Scientist: A lone phenylalanine sits among the strand residues of this site on LptC, the periplasmic lipopolysaccharide export protein from Bacteroidales.

The target is: MTTLGLVVLSVAFPSCGEKKVETVKVPADPDSVPTMMSRDVMTLISDSGMTRYRVTSSLWLVYDEAESPYWKFPNGLFLEKFDDRFDVEATVECDSATYFKSLKLWRLDGDVFIRNVKNERILTEQMFWDQSRHEVRSDSFVRIERSDRIIEGYGFRSDERLANYVILKPSGIFPVPARRDSLNAGSNENQN

Our starting minibinder is: MFEEMYRLYKELIRRELKDIRIKRVIRDYLYINGNLYDAFIFHAESEDGKRVLVFAGELVEEEQ

Predicted complex (target, then binder):
Amino acid sequence: MTTLGLVVLSVAFPSCGEKKVETVKVPADPDSVPTMMSRDVMTLISDSGMTRYRVTSSLWLVYDEAESPYWKFPNGLFLEKFDDRFDVEATVECDSATYFKSLKLWRLDGDVFIRNVKNERILTEQMFWDQSRHEVRSDSFVRIERSDRIIEGYGFRSDERLANYVILKPSGIFPVPARRDSLNAGSNENQN
Amino acid sequence: MFEEMYRLYKELIRRELKDIRIKRVIRDYLYINGNLYDAFIFHAESEDGKRVLVFAGELVEEEQ
């Protein structure tokens, strides 16, 4: 029963007045038909009374009358994930994002950069967050860095915490622990 | 498989390491974060004497 993340969703966009906004100031761009446009959006998303996410974006477009309704963030977004003490435990940023409402699916495009709770840096060109399956994935090249190691490759899959992940076809560089001689002077981190 | 693994290995080495020496190359299974990979494993030493493991592989079991 891990549907809690689904409950707090888009309701946190208070400026979204689907019907009223369609009063059609769209004439500024006659080739485009968003039903709503909001600038400088900052939204908190809560689950069971606990704030879980903060999403910031300079431009949010709503296409509720599209055949498959969606949101678009042409200038990207910045997402912060909070732990139970309201400290930031992970961040996500990208150049643009699209939310497919019926699929409950986010697509992040362009310079996707993630810092997870383990302080790893995850870098890719495109990433999907499937809320219905509670998973994050990418078929693009993904690079994951931590202070002493690198893993990269294709076929990234992860849980929504971005901490338990796998790459199907990886390559990487890991430090090798010293044998039994222990090298007292360097006896700590290099031995992971 | 070899061509892909070789390309990934070359790209990684070119970007991240300088003046490394390959001491051994083996093909073996490698555990990383609880996942099993069928990998080519390059035991290497950097110019400053640090030992590193460079690998290129493929997941044996896919995580869902």

How does it sit?

Colleague: All structures and outcomes here are model predictions, untested by experiment. The binder's third strand pairs with the target's backbone from Leu168 to Val176, and its helix lies over Ile173. Residues numbered up to 64 are the binder's, and higher ones are the target's.

Scientist: Take tryptophan in place of Glu4, which grazes Lys169, and aspartate in place of Phe55, which covers Pro170 to Gly172 and Phe174.

Colleague: That is a large predicted loss, with no reliable pose. A charge probably suits that largely nonpolar patch poorly.

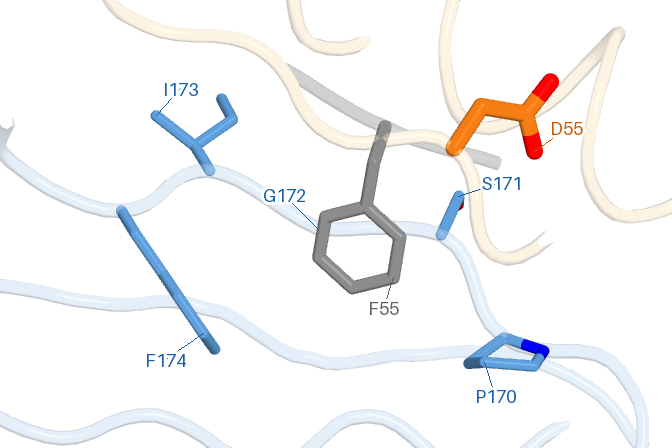
Aspartate in place of Phe55, overlaid on the earlier pose by Pro170 to Phe174, with the old side chain gray, the new orange and target residues blue. Each close-up shows one of several predicted models, with close polar atoms joined by dashes; some don't hold up in repeat predictions, and the text doesn't count them.

Scientist: What about glutamate in place of Gly57, whose backbone bonds to Pro170, and leucine in place of Glu63, which has no steady partner?

Colleague: It scores far below the start and cannot be placed confidently. Position 57 may lack room for a side chain.

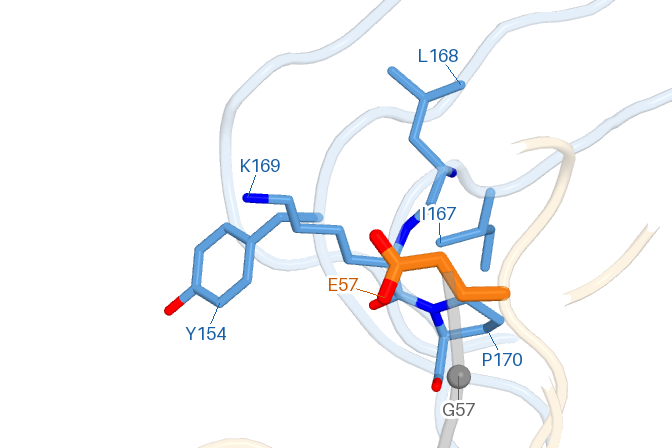
Glutamate in place of Gly57, overlaid on the earlier pose near Leu168 and Pro170.

Scientist: Consider tryptophan in place of Val52, which touches Ile173, and tyrosine in place of Leu59, which lies against Val166 and Leu168.

Colleague: A large predicted gain makes this the baseline. Trp52 also reaches Pro175, Tyr59 keeps leucine's contacts, and Asn33 and Asn35 gain hydrogen bonds to the backbone of Ala163 and Tyr165. Broader rings plausibly cover more nonpolar surface, though the swaps share the credit.

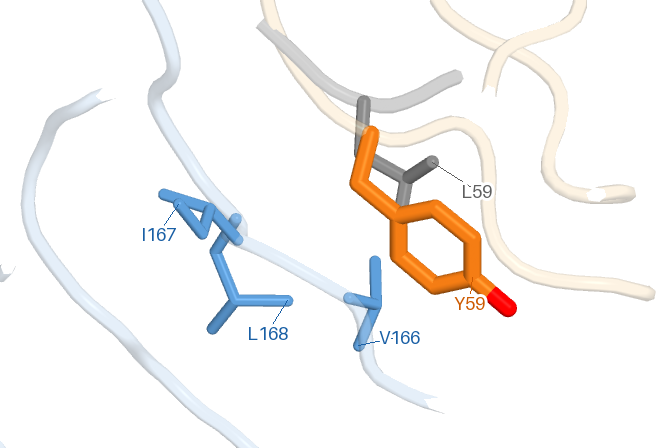
Tyrosine in place of Leu59, beside Val166 and Leu168.

Scientist: And glutamine in place of Glu16, which salt-bridges Arg143, with lysine in place of Tyr59, on Val166 and Leu168?

Colleague: This candidate is predicted to bind far worse, and its pose is uncertain. Removing a charge pair and putting a charge on nonpolar residues could both hurt.

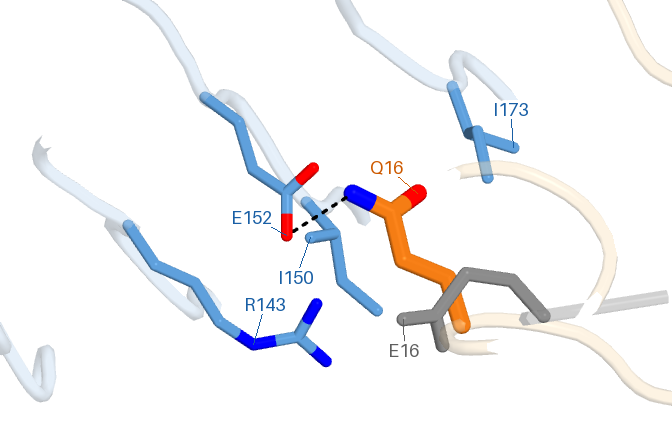
Glutamine in place of Glu16, near Arg143, Ile150 and Ile173.

Scientist: How about methionine in place of Leu12, over Ser171 to Ile173, and valine in place of Ile32, against Phe174?

Colleague: It scores below the baseline. Met12 adds Ile150 and Glu152, and Val32 still meets Phe174, but Asn33 loses its hydrogen bond. Wider contact need not mean a better fit.

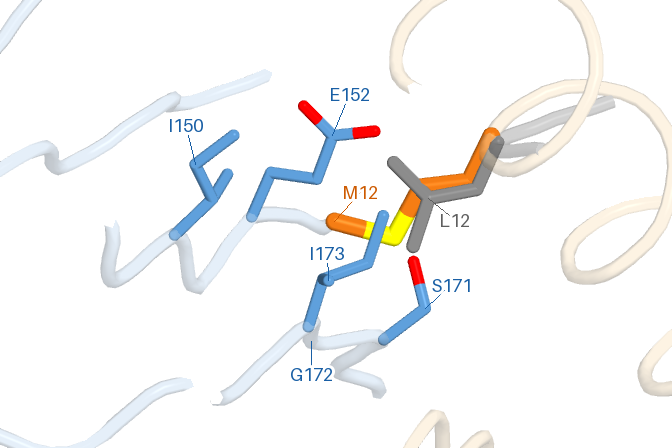
Methionine in place of Leu12, near Ile150, Glu152 and Ile173.

Scientist: Arg51 touches Val176 and bonds to Pro177's backbone. Suppose we put lysine in place of Arg51, and phenylalanine in place of Tyr59, on Val166 and Leu168.

Colleague: The result is a predicted loss. Phe59 keeps the same contacts, while Lys51 misses Pro177, so positive charge alone may not substitute for arginine.

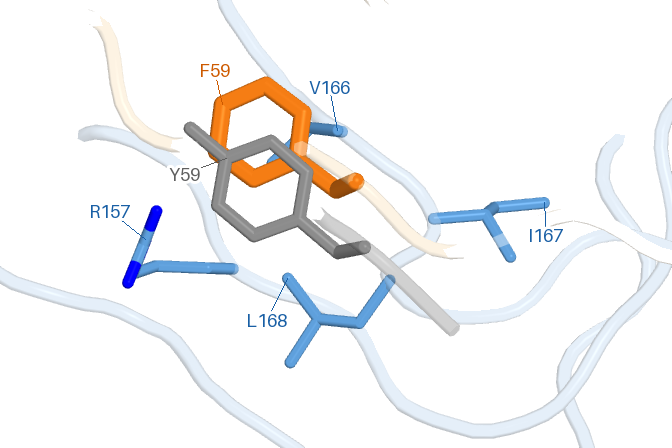
Phenylalanine in place of Tyr59, near Val166 and Leu168.

Scientist: What of alanine in place of Arg15, which pairs with Glu152 near Arg143, and tyrosine in place of Trp52, on Ile173 and Pro175?

Colleague: It is predicted to bind worse. Tyr52 keeps both partners and Ala15 touches Ile173, but the binder shifts, and the salt bridges of positions 15 and 16 disappear. They may have helped seat the helix.

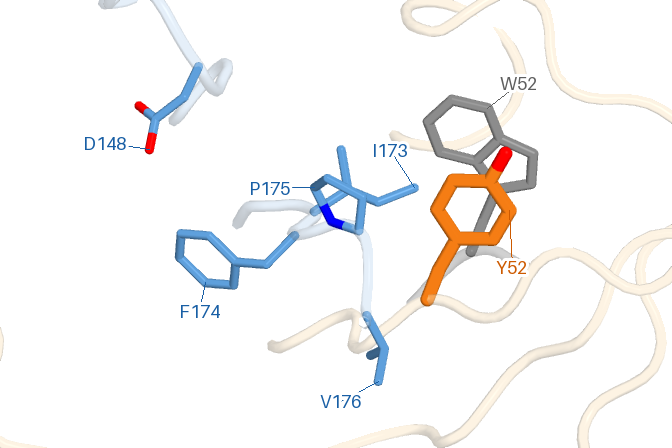
Tyrosine in place of Trp52, beside Ile173 and Pro175.

Scientist: Take leucine in place of Asn35, which bonds to Tyr165's backbone, and asparagine in place of Leu53, which rests on Val176.

Colleague: That scores far below the baseline. Leu35 touches Val166, but its side chain cannot hydrogen-bond, and Asn33's bond goes too. Asn53 keeps its backbone pairing but leaves Val176. Each swap seems to mismatch its surroundings.

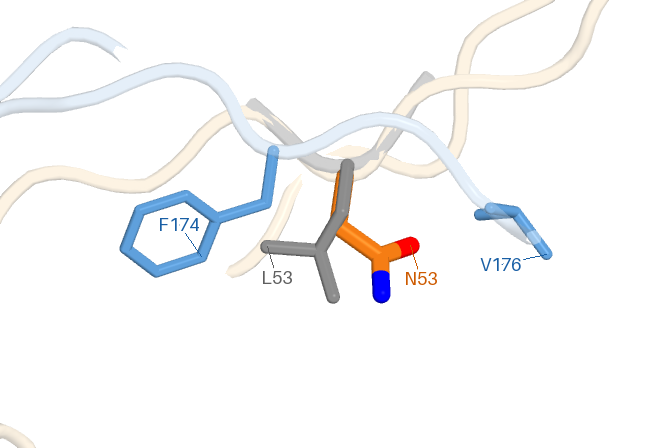
Asparagine in place of Leu53, near Phe174 and Val176.

Scientist: And glutamate in place of Arg15, Glu152's partner, with isoleucine in place of Tyr37, which touches Val166 and Pro170 and bonds to Ile167's backbone?

Colleague: The predicted loss is large, and the pose moves. Glu15 finds no steady partner, and Ile37 keeps only Pro170, probably for lack of tyrosine's reach and hydroxyl.

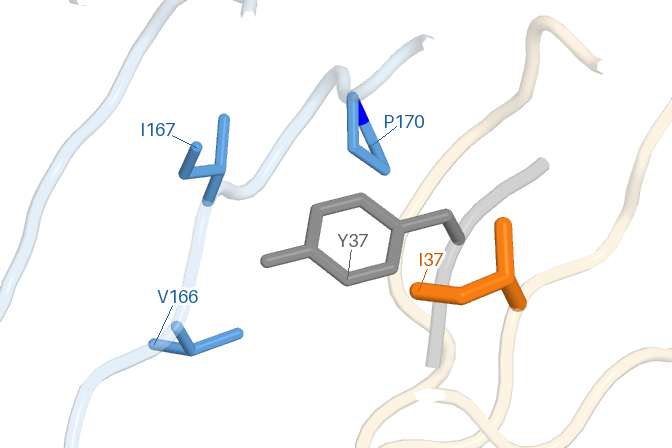
Isoleucine in place of Tyr37, near Val166, Ile167 and Pro170.

Scientist: What about glutamate in place of Leu12, over Ser171 to Ile173, and serine in place of Asn33, which bonds to Ala163?

Colleague: It scores below the baseline. Glu12 bonds to Ser171 but gives up the packing and sits near Glu152, a likely repulsion. Ser33 loses Ala163, perhaps being too short. A new salt bridge from Glu61 to Arg157 doesn't compensate.

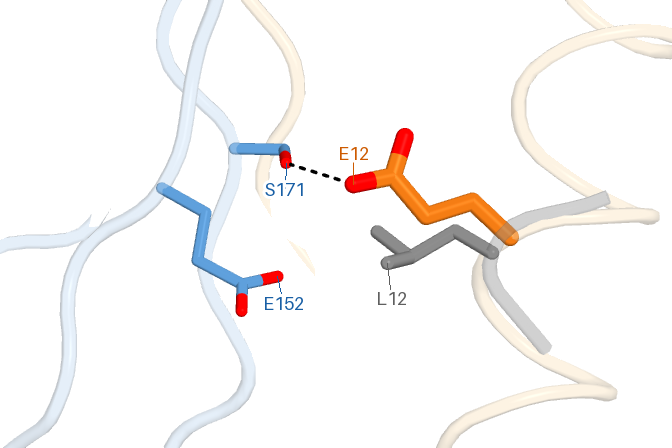
Glutamate in place of Leu12, near Ser171 and Glu152, with the old binder overlaid on the new pose.

Scientist: Consider isoleucine in place of Arg51, on Val176 and Pro177, and methionine in place of Glu58, which skims Leu168 to Pro170.

Colleague: This one is predicted to bind worse. Met58 stays marginal, and Ile51 holds Val176 but cannot bond to Pro177, the likelier cost.

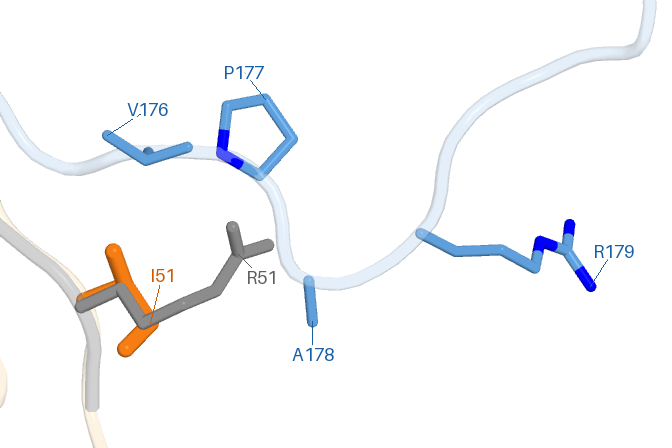
Isoleucine in place of Arg51, beside Val176 and Pro177.

Scientist: And valine in place of Ile32, against Phe174, with methionine in place of Arg51, on Val176 and Pro177?

Colleague: That brings a predicted loss. Met51 retains only backbone pairing, so length alone seems insufficient. Val32 still touches Phe174, but Asn33's bond is lost, as with the earlier valine.

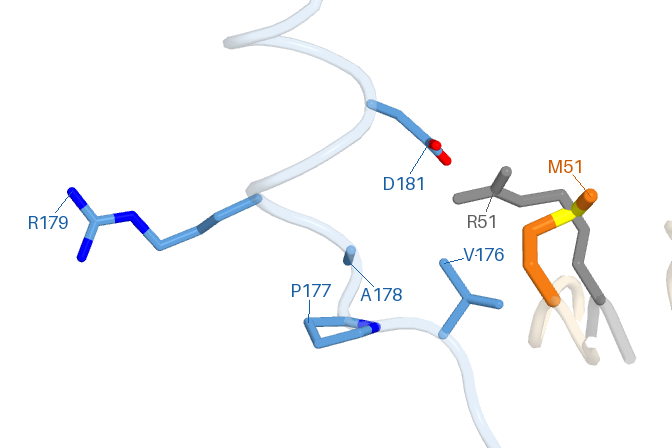
Methionine in place of Arg51, near Val176 and Pro177.

Scientist: How about lysine in place of Val54, which touches Ile173, and phenylalanine in place of Gly57, paired with Pro170?

Colleague: It scores far below the baseline, without a dependable pose. Either larger side chain could crowd the strand pairing.

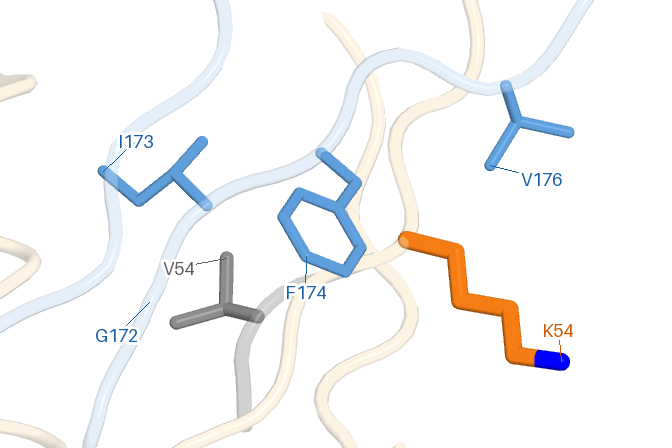
Lysine in place of Val54, overlaid on the earlier pose near Ile173.

Scientist: Take tyrosine in place of Leu12, over Ser171 to Ile173, and phenylalanine in place of Glu58, at the fringe of Leu168 to Pro170.

Colleague: It is predicted to bind far worse, and no clear placement emerges. Leucine may fit under the helix better than anything else tried there, though Phe58 could contribute.

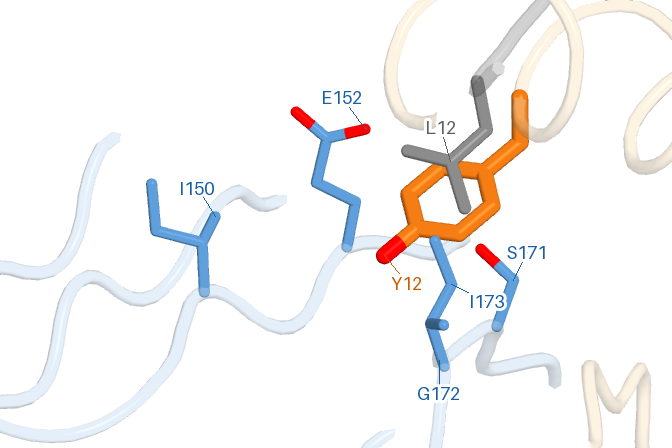
Tyrosine in place of Leu12, near Ser171 to Ile173.

Scientist: What of tryptophan in place of Ile32, against Phe174, and methionine in place of Tyr37, on Val166, Ile167 and Pro170?

Colleague: A large predicted loss follows. Trp32 adds Ile151 and Tyr165, but the binder shifts and Met37 keeps only Pro170. As with isoleucine, losing the bond to Ile167 may matter.

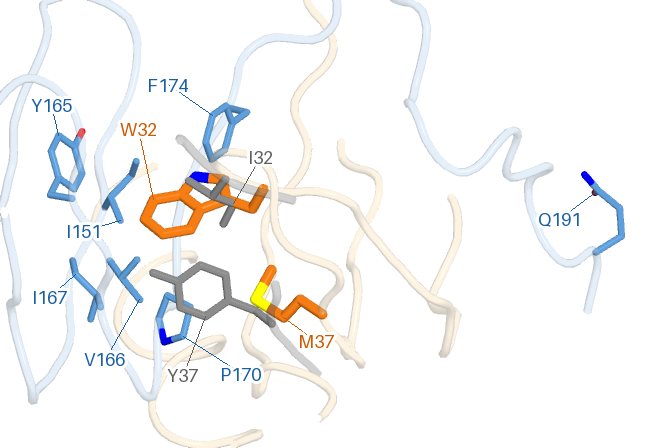
Tryptophan in place of Ile32 and methionine in place of Tyr37, near Ile151, Tyr165, Pro170 and Phe174.

Scientist: And glutamine in place of Arg51, on Val176 and Pro177, with tryptophan in place of Val54, on Ile173?

Colleague: That scores far below the baseline, with the pose unresolved. The other replacements of Arg51 cost less, so I suspect the bulk at 54.

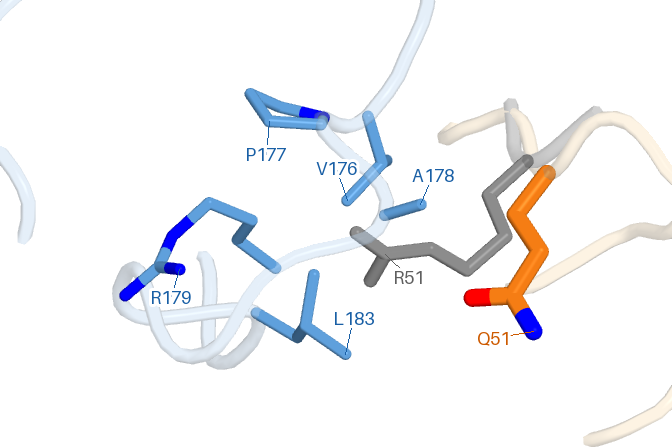
Glutamine in place of Arg51, near Val176 and Pro177.

Scientist: What about glutamate in place of Tyr6 and threonine in place of Ile26? Neither old residue steadily touches the target.

Colleague: This is predicted to bind better and becomes the baseline. The new residues have no steady contacts either, but Arg7 now pairs with Glu152 and Leu8 meets Ser171, while Leu12 leaves Ser171 and Gly172. The helix may settle differently, though the contacts don't show why.

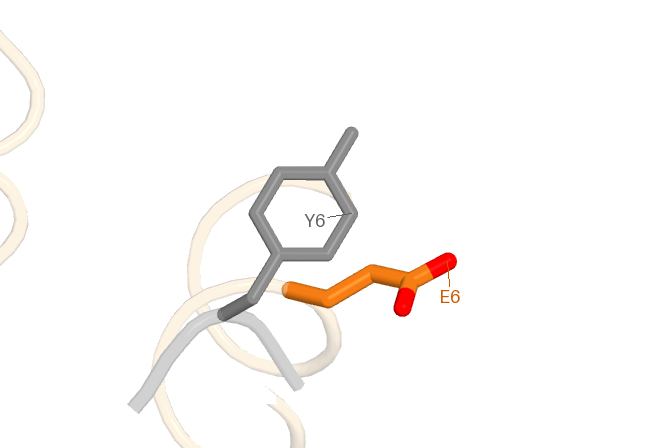
Glutamate in place of Tyr6, with the old binder overlaid on the new pose and no target residue close enough to draw.

Scientist: Consider tyrosine in place of Glu11, which now salt-bridges Arg143, and leucine in place of Tyr29, which has no steady partner.

Colleague: It scores far below the baseline. Leu29 stays off the target, while Tyr11 bonds to Ile150's backbone and covers Ser171 to Ile173. The pose shifts, and the bridges to Arg143 and Glu152 vanish despite new contacts with Lys169. The ring probably displaces the helix.

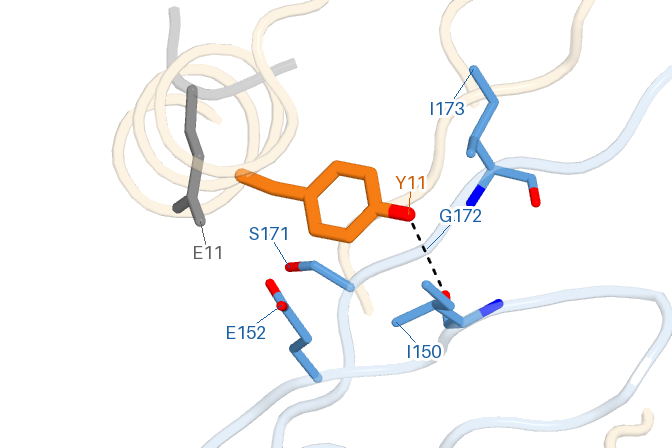
Tyrosine in place of Glu11, near Ile150, Glu152 and Ile173, with the old binder overlaid on the new pose.

Scientist: Which design comes out best?

Colleague: The one carrying Glu6, Thr26, Trp52 and Tyr59, which is predicted to bind far better than the start, with a confident interface.

Its sequence is: MFEEMERLYKELIRRELKDIRIKRVTRDYLYINGNLYDAFIFHAESEDGKRWLVFAGEYVEEEQ

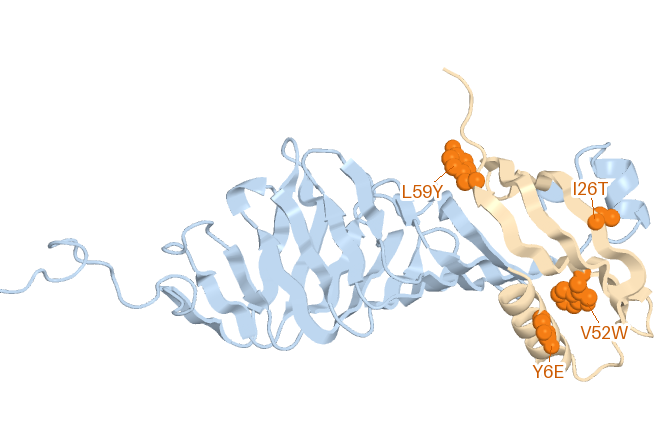
The final complex, with the target pale blue, the binder pale orange and the changed side chains as orange spheres.

Scientist: So what does this target want?

Colleague: The swaps came in pairs, so single positions remain inferences. The predictions favor a strand paired along Leu168 to Val176, with aromatics at 52, 55 and 59, leucine at 53, a small nonpolar residue at 54, glycine at 57 and arginine at 51 to reach Pro177. Asn33, Asn35 and Tyr37 supply hydrogen bonds to the target's backbone, and Ile32 covers Phe174. On the helix, they favor leucines over Ile173 and complementary charges facing Arg143 and Glu152. They disfavor charges on the nonpolar patches, bulk at 12, 54 or 57, and trading hydrogen bonds or salt bridges for extra packing.